Binder variants against cytochrome b-c1 complex subunit 7

Target, cytochrome b-c1 complex subunit 7 from Viridiplantae: MSSLTKIFMPVLEWMGRQHQAAVTSQLKKYGLRYDDLLDPLYSGEVQEALDRTPQAEVDMRNQRIKRAIDLSCKKQYLSPEMQSQQTPLAFYLSPYLDQVKIENQERAALGTEKPYDRSIP

Starting minibinder: GHDEQLKADKRIRRNFQIFIGRLPELLIIEGDFDAGERLFDSFIDYAERENSYRAKYYKIFARILYGSLVDALQ

Backbone model:
Amino acid sequence: MSSLTKIFMPVLEWMGRQHQAAVTSQLKKYGLRYDDLLDPLYSGEVQEALDRTPQAEVDMRNQRIKRAIDLSCKKQYLSPEMQSQQTPLAFYLSPYLDQVKIENQERAALGTEKPYDRSIP
Amino acid sequence: GHDEQLKADKRIRRNFQIFIGRLPELLIIEGDFDAGERLFDSFIDYAERENSYRAKYYKIFARILYGSLVDALQ
Repeated sequence: MSSLTKIFMPVLEWMGRQHQAAVTSQLKKYGLRYDDLLDPLYSGEVQEALDRTPQAEVDMRNQRIKRAIDLSCKKQYLSPEMQSQQTPLAFYLSPYLDQVKIENQERAALGTEKPYDRSIP
Repeated sequence: GHDEQLKADKRIRRNFQIFIGRLPELLIIEGDFDAGERLFDSFIDYAERENSYRAKYYKIFARILYGSLVDALQ
């Protein structure tokens, strides 16, 4: 098993990179970032993170989603030039979300309040 | 009204949760690409019938997930 693990590790790492590259490629087609896909409607933690995020970043998130919906409805993608300008892995929400999760874990450990349930794909 | 829209949003969210759980099982574990495509098409058809903001949102998600899984497995 450990000998097979040594053989499989580079393949598993390569497959992980291929999946991330595939997700990145799909995000670029719609001009989206990974963090744009975090849904505040059914995750109180995402909503709290967005409440802490500077309004300018929230506004840009909303504009990216609006553009993506328009592209999707027209069955179009961004031009190749526009796709190359996208930054899908700019994790602008993750720092706030991680802090919200830490705070909820501390509250749960003290038994004062349950963490918000996160509802994401 | 508002109550109807909340119920519809909850339904599309639950359908999407089923989709994201079932799709990798079909494509990766079972290797049944025909079933995976049918599941994807079914979700897209459902989202198009709903045509709400949330349905359009999850439609993009479904396209990204399906496209990335198919690309990664080829």

All structures and effects described here come from computation, not from experiment.

1. I60V shortens a side chain on binder helix 3 that rests against target A68 and I69. Of the starting design and this variant, the variant is predicted to be the better binder by far, and it becomes the baseline. V60 keeps both partners, which suggests that the smaller branched side chain fits this nonpolar spot with less crowding.

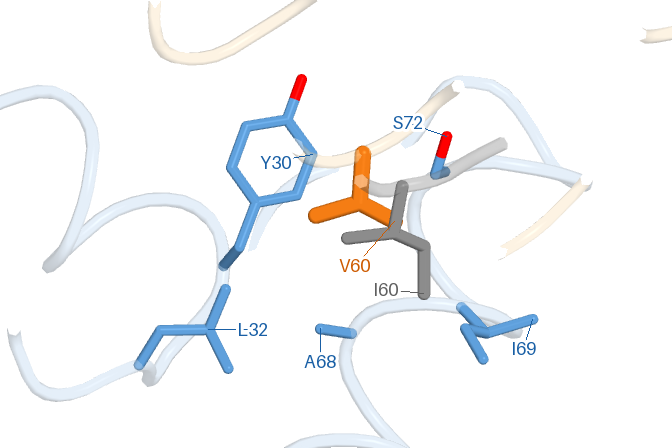
I60V near target Y30, A68, I69 and S72, with the old side chain gray, the new one orange and target residues blue. In every panel, a dashed line is a polar contact in that particular model; the text follows the consensus of the predictions, so the two can differ.

2. E48D alters a helix 2 glutamate that grazes target K75. With it applied, predicted binding is maintained, and the baseline stands. D48 has no lasting contact with the target, so the charge pairing probably contributes little.

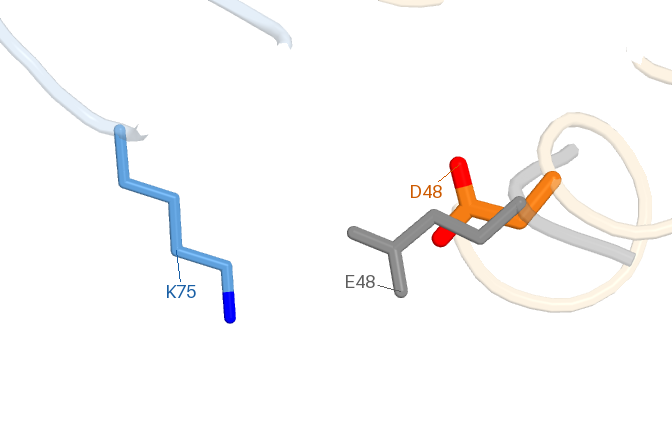
E48D beside target K75.

3. R63M replaces a helix 3 arginine that lies against target Y30 and hydrogen-bonds to target S72. Relative to the baseline, it lowers predicted affinity and is dropped. M63 still meets Y30 but lacks the bond to S72, the likely source of the loss.

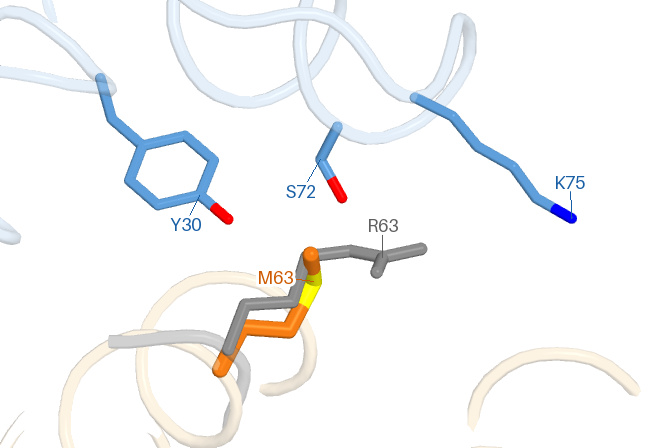
R63M with target Y30, S72 and K75.

4. I20K puts a charge on helix 1, where isoleucine contacts target I7 and F8. The modelled interaction is essentially undisturbed, and I20 stays. K20 finds no steady partner, while binder A72 picks up target Q18. Either the old hydrophobic contact is dispensable or the new one offsets it.

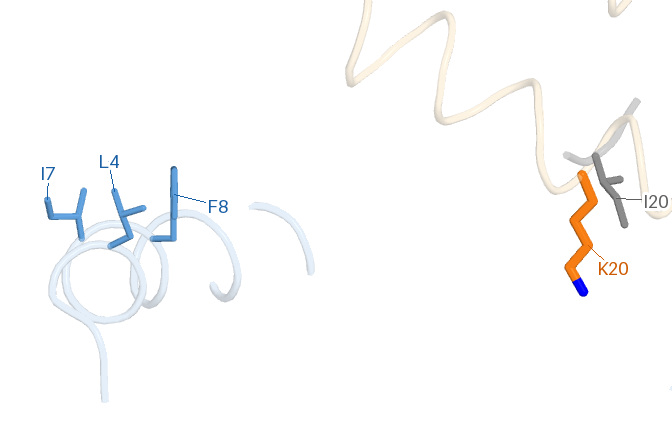
I20K with target L4, I7 and F8.

5. Q17Y exchanges a helix 1 glutamine that leans on target L4. This form is expected to grip the target about as tightly as the baseline and is not kept. Y17 meets target Y42 instead, apparently an even trade.

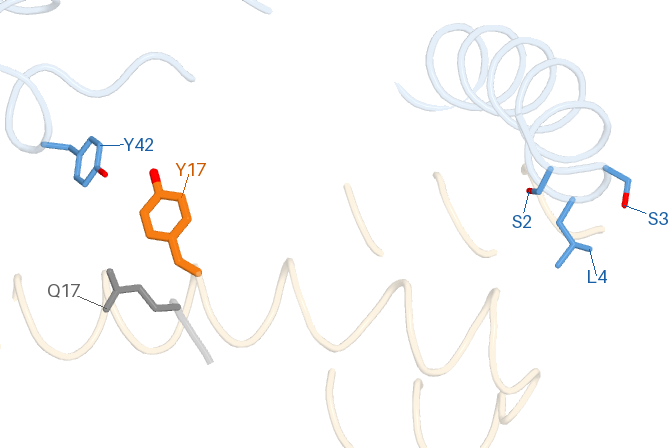
Q17Y with target S2, S3, L4 and Y42.

6. F16N removes a helix 1 ring that sits against target L4 and F8. When it is introduced, the predicted complex is far weaker, so F16 stays. The variant cannot be placed reliably on the target. A small polar amide is probably a poor substitute for the ring against these hydrophobic residues.

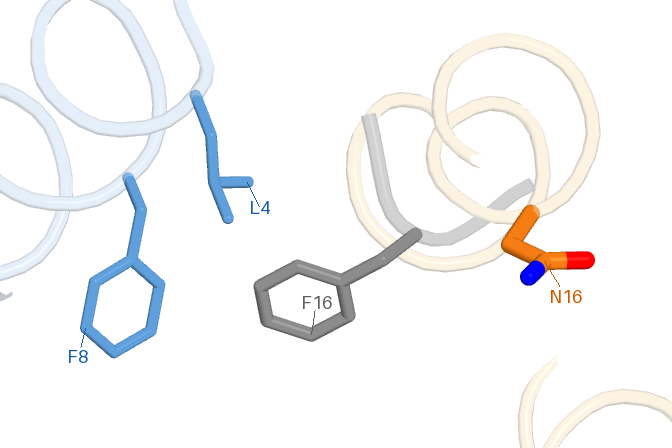
F16N, overlaid on the baseline's pose, with target L4 and F8.

7. G67N adds a side chain on helix 3 where glycine only brushes target Q26. Of the baseline and this variant, neither is predicted to bind better, and the baseline holds. N67 settles against Q26 and the binder shifts: its R13, Q17 and V60 gain target L41, Y42 and Y30, respectively, while its R63 loses Y30. These changes may cancel out.

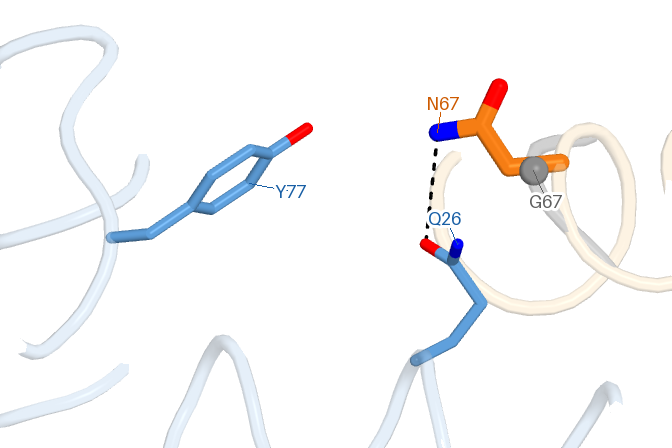
G67N with target Q26 and Y77.

8. K59I replaces a helix 3 lysine in marginal contact with target S72 and C73. With it applied, predicted binding is enhanced, and the variant becomes the baseline. I59 only skims S72, while binder R13 gains target L41. The local contacts do not explain the improvement, though the binder may seat itself a little differently.

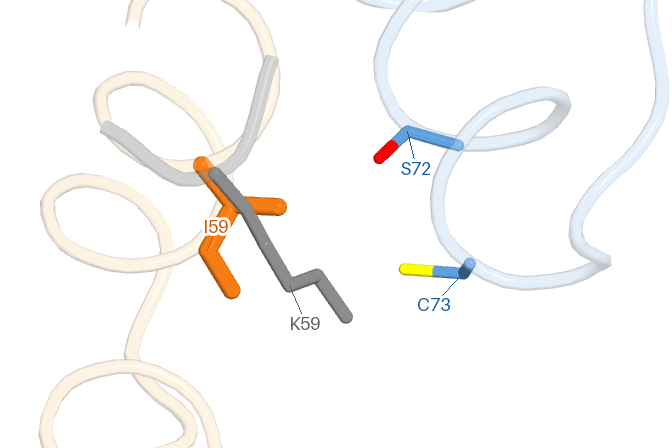
K59I beside target S72 and C73.

9. K56G strips helix 3 of a lysine lying along target I69 and C73. It lowers computed affinity from the baseline and is set aside. G56 hardly reaches I69. The lysine's long hydrocarbon stem probably supplies useful packing, and glycine may also loosen the helix.

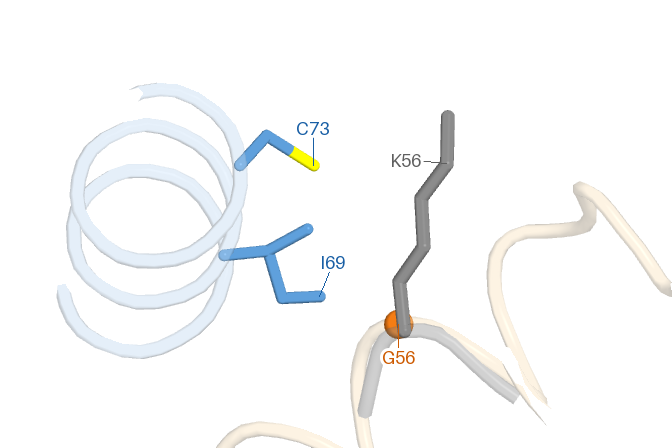
K56G with target I69 and C73.

10. L6E changes a helix 1 leucine that just reaches target L41. The mutation leaves the predicted interaction about as strong, and L6 remains. E6 has no stable target contact and binder R13 loses L41, so neither touch on L41 seems essential.

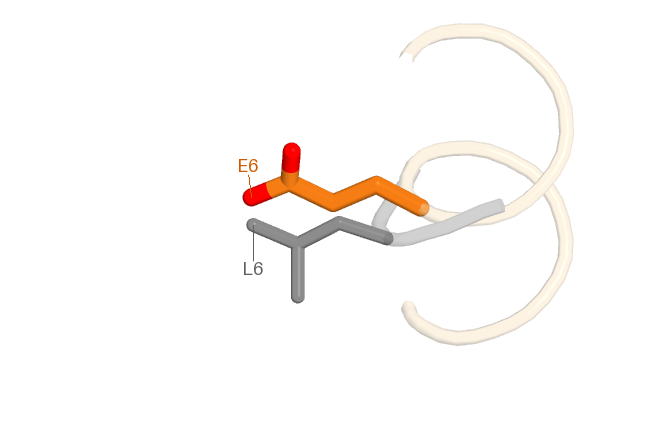
L6E, with the baseline binder overlaid on the variant's pose and no target residue near enough to draw.

11. F61V shrinks a helix 3 residue resting on target L37. The valine form is modelled to hold the target about as tightly, leaving the baseline unchanged. V61 makes only glancing contact with L37, while binder Y57 gains a hydrogen bond to the backbone of target D36, which may compensate.

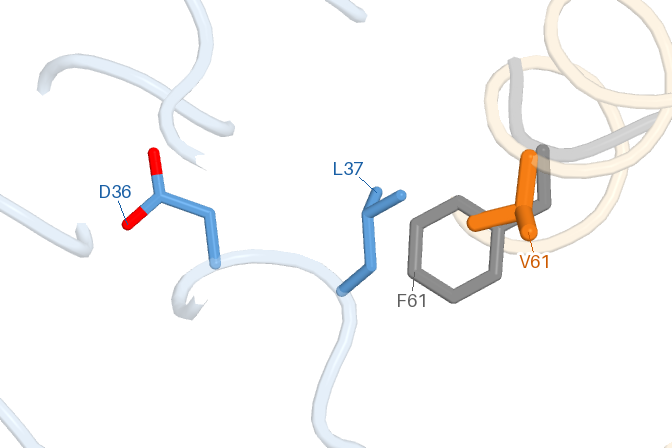
F61V with target D36 and L37.

12. R13H+R54M changes two arginines. R13 on helix 1 contacts target L41 and Y42, while R54 on helix 3 contacts L41 and forms a salt bridge with target D39. When the pair is introduced, the predicted complex is much weaker, and both mutations are dropped. H13 keeps only Y42, and M54 merely grazes L41. Binder A72 also loses target H19, although binder Y57 gains a bond to the target's D36 backbone. The lost salt bridge is a plausible cause, but neither mutation is tested alone.

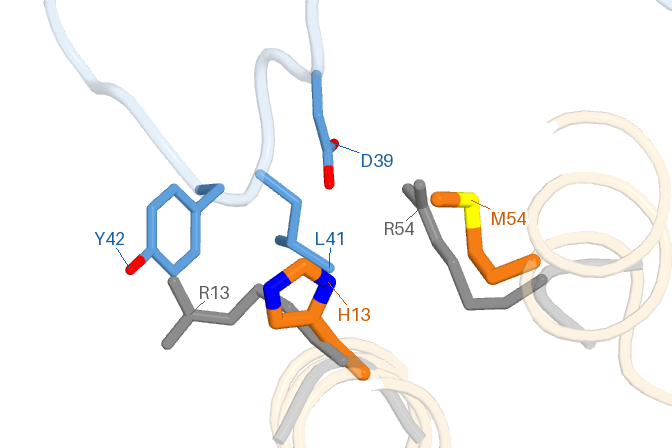
R13H+R54M with target D39, L41 and Y42.

13. Y57L+L65E alters helix 3, where Y57 lies against target I65 and binder L65 has no steady target partner. Of the baseline and this variant, the better predicted binder is the variant, so both mutations carry forward. L57 lightly touches target I65 and I69, and E65 brushes target H19. Binder S68 gains hydrogen bonds to the backbone of target A22 and V23, and binder L69 meets H19. The far end of the helix may sit more snugly, though the credit cannot be assigned to either mutation.

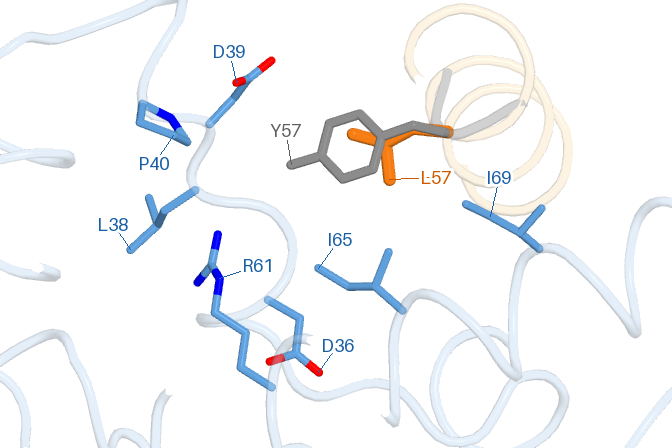
Y57L with target residues including D36, D39, I65 and I69.

14. G67Q returns to the binder glycine bordering target Q26. With it applied, binding is predicted to be maintained, and G67 stays. Q67 lies against Q26, as asparagine does at this position, so extra amide contact here appears to offer little.

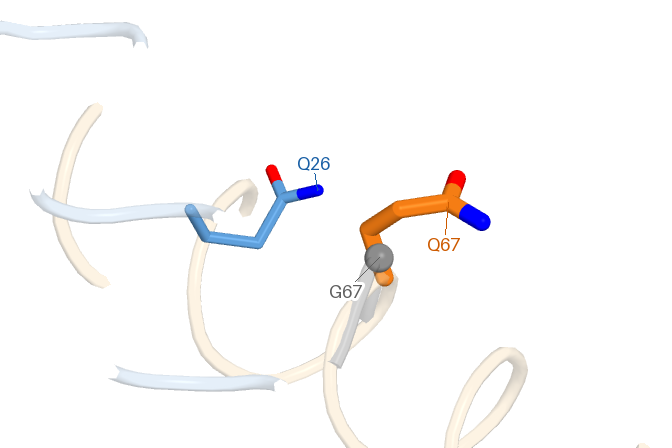
G67Q beside target Q26.

15. Y58V+V60F replaces a helix 3 tyrosine that hydrogen-bonds to target D39 and the valine that contacts target A68 and I69. Against the baseline, the pair sharply lowers predicted affinity and is rejected. No dependable bound arrangement emerges. V58 cannot supply the hydroxyl bond, and F60 may overfill a site where valine already outperforms isoleucine. Either or both could be responsible.

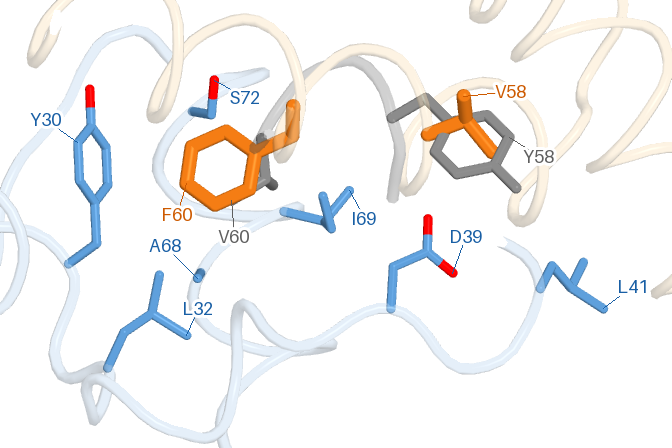
Y58V+V60F with target residues including Y30, D39, A68 and I69.

16. I59M substitutes a flexible, unbranched side chain for the binder isoleucine that skims target S72. The computed strength of the interaction is essentially undisturbed, so I59 is retained. M59 touches S72 just as lightly. Binder K56 gains target C73, and binder V60 and R63 pack against S72, but these contacts seem to add little.

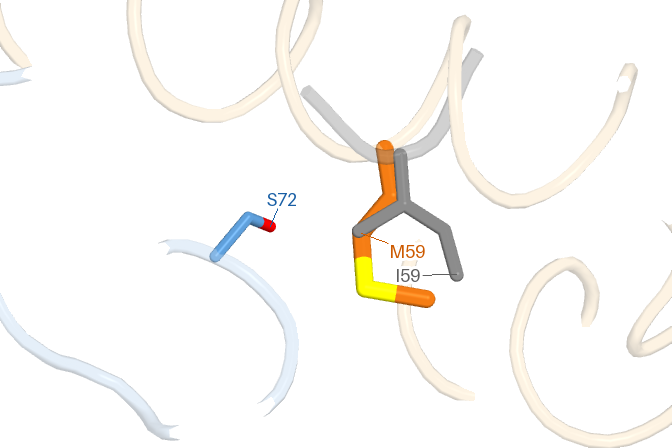
I59M beside target S72.

The best design overall is variant 13, which carries Y57L+K59I+I60V+L65E and is predicted to bind far better than the starting minibinder.

Final sequence: GHDEQLKADKRIRRNFQIFIGRLPELLIIEGDFDAGERLFDSFIDYAERENSYRAKLYIVFARIEYGSLVDALQ

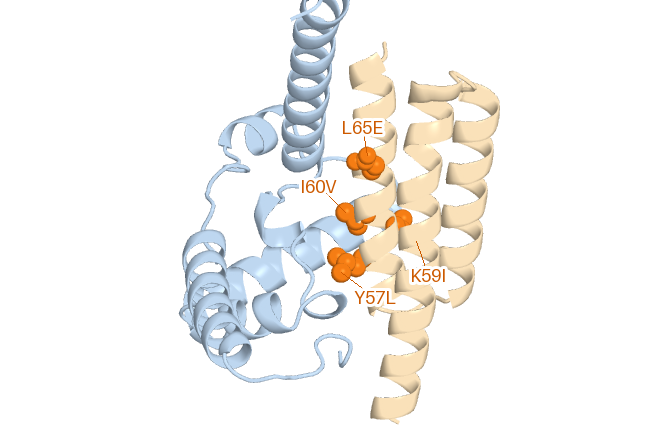
The final complex, with the target pale blue, the binder pale orange and side chains that differ from the start as orange spheres.

The predictions favor a binder that lays helix 3 along the target, with a compact nonpolar residue at position 60 facing target A68 and I69. Valine does much better there than isoleucine. Nearby, they favor long side chains: binder K56 against target I69, and binder R63 against target Y30 with a hydrogen bond to S72. An uncharged isoleucine or methionine suits binder position 59. Binder L57 and E65 are favored as a pair, accompanied by bonds from binder S68 to the target backbone at A22 and V23.

Target D39 is met by a salt bridge from binder R54 and a hydrogen bond from binder Y58, while binder R13 covers target L41 and Y42. All three seem worth keeping, though the evidence comes from double mutations. Binder position 16 strongly favors phenylalanine over asparagine, even though it is not among the final model's main contacts.

The changes to avoid in the binder are glycine at 56, methionine at 63, a small polar residue at 16 and, probably, extra bulk at 60 or loss of the partners of target D39. The substitutions tried at binder positions 6, 17, 20, 48, 61 and 67 make little predicted difference, so an added contact alone is no reason to expect tighter binding.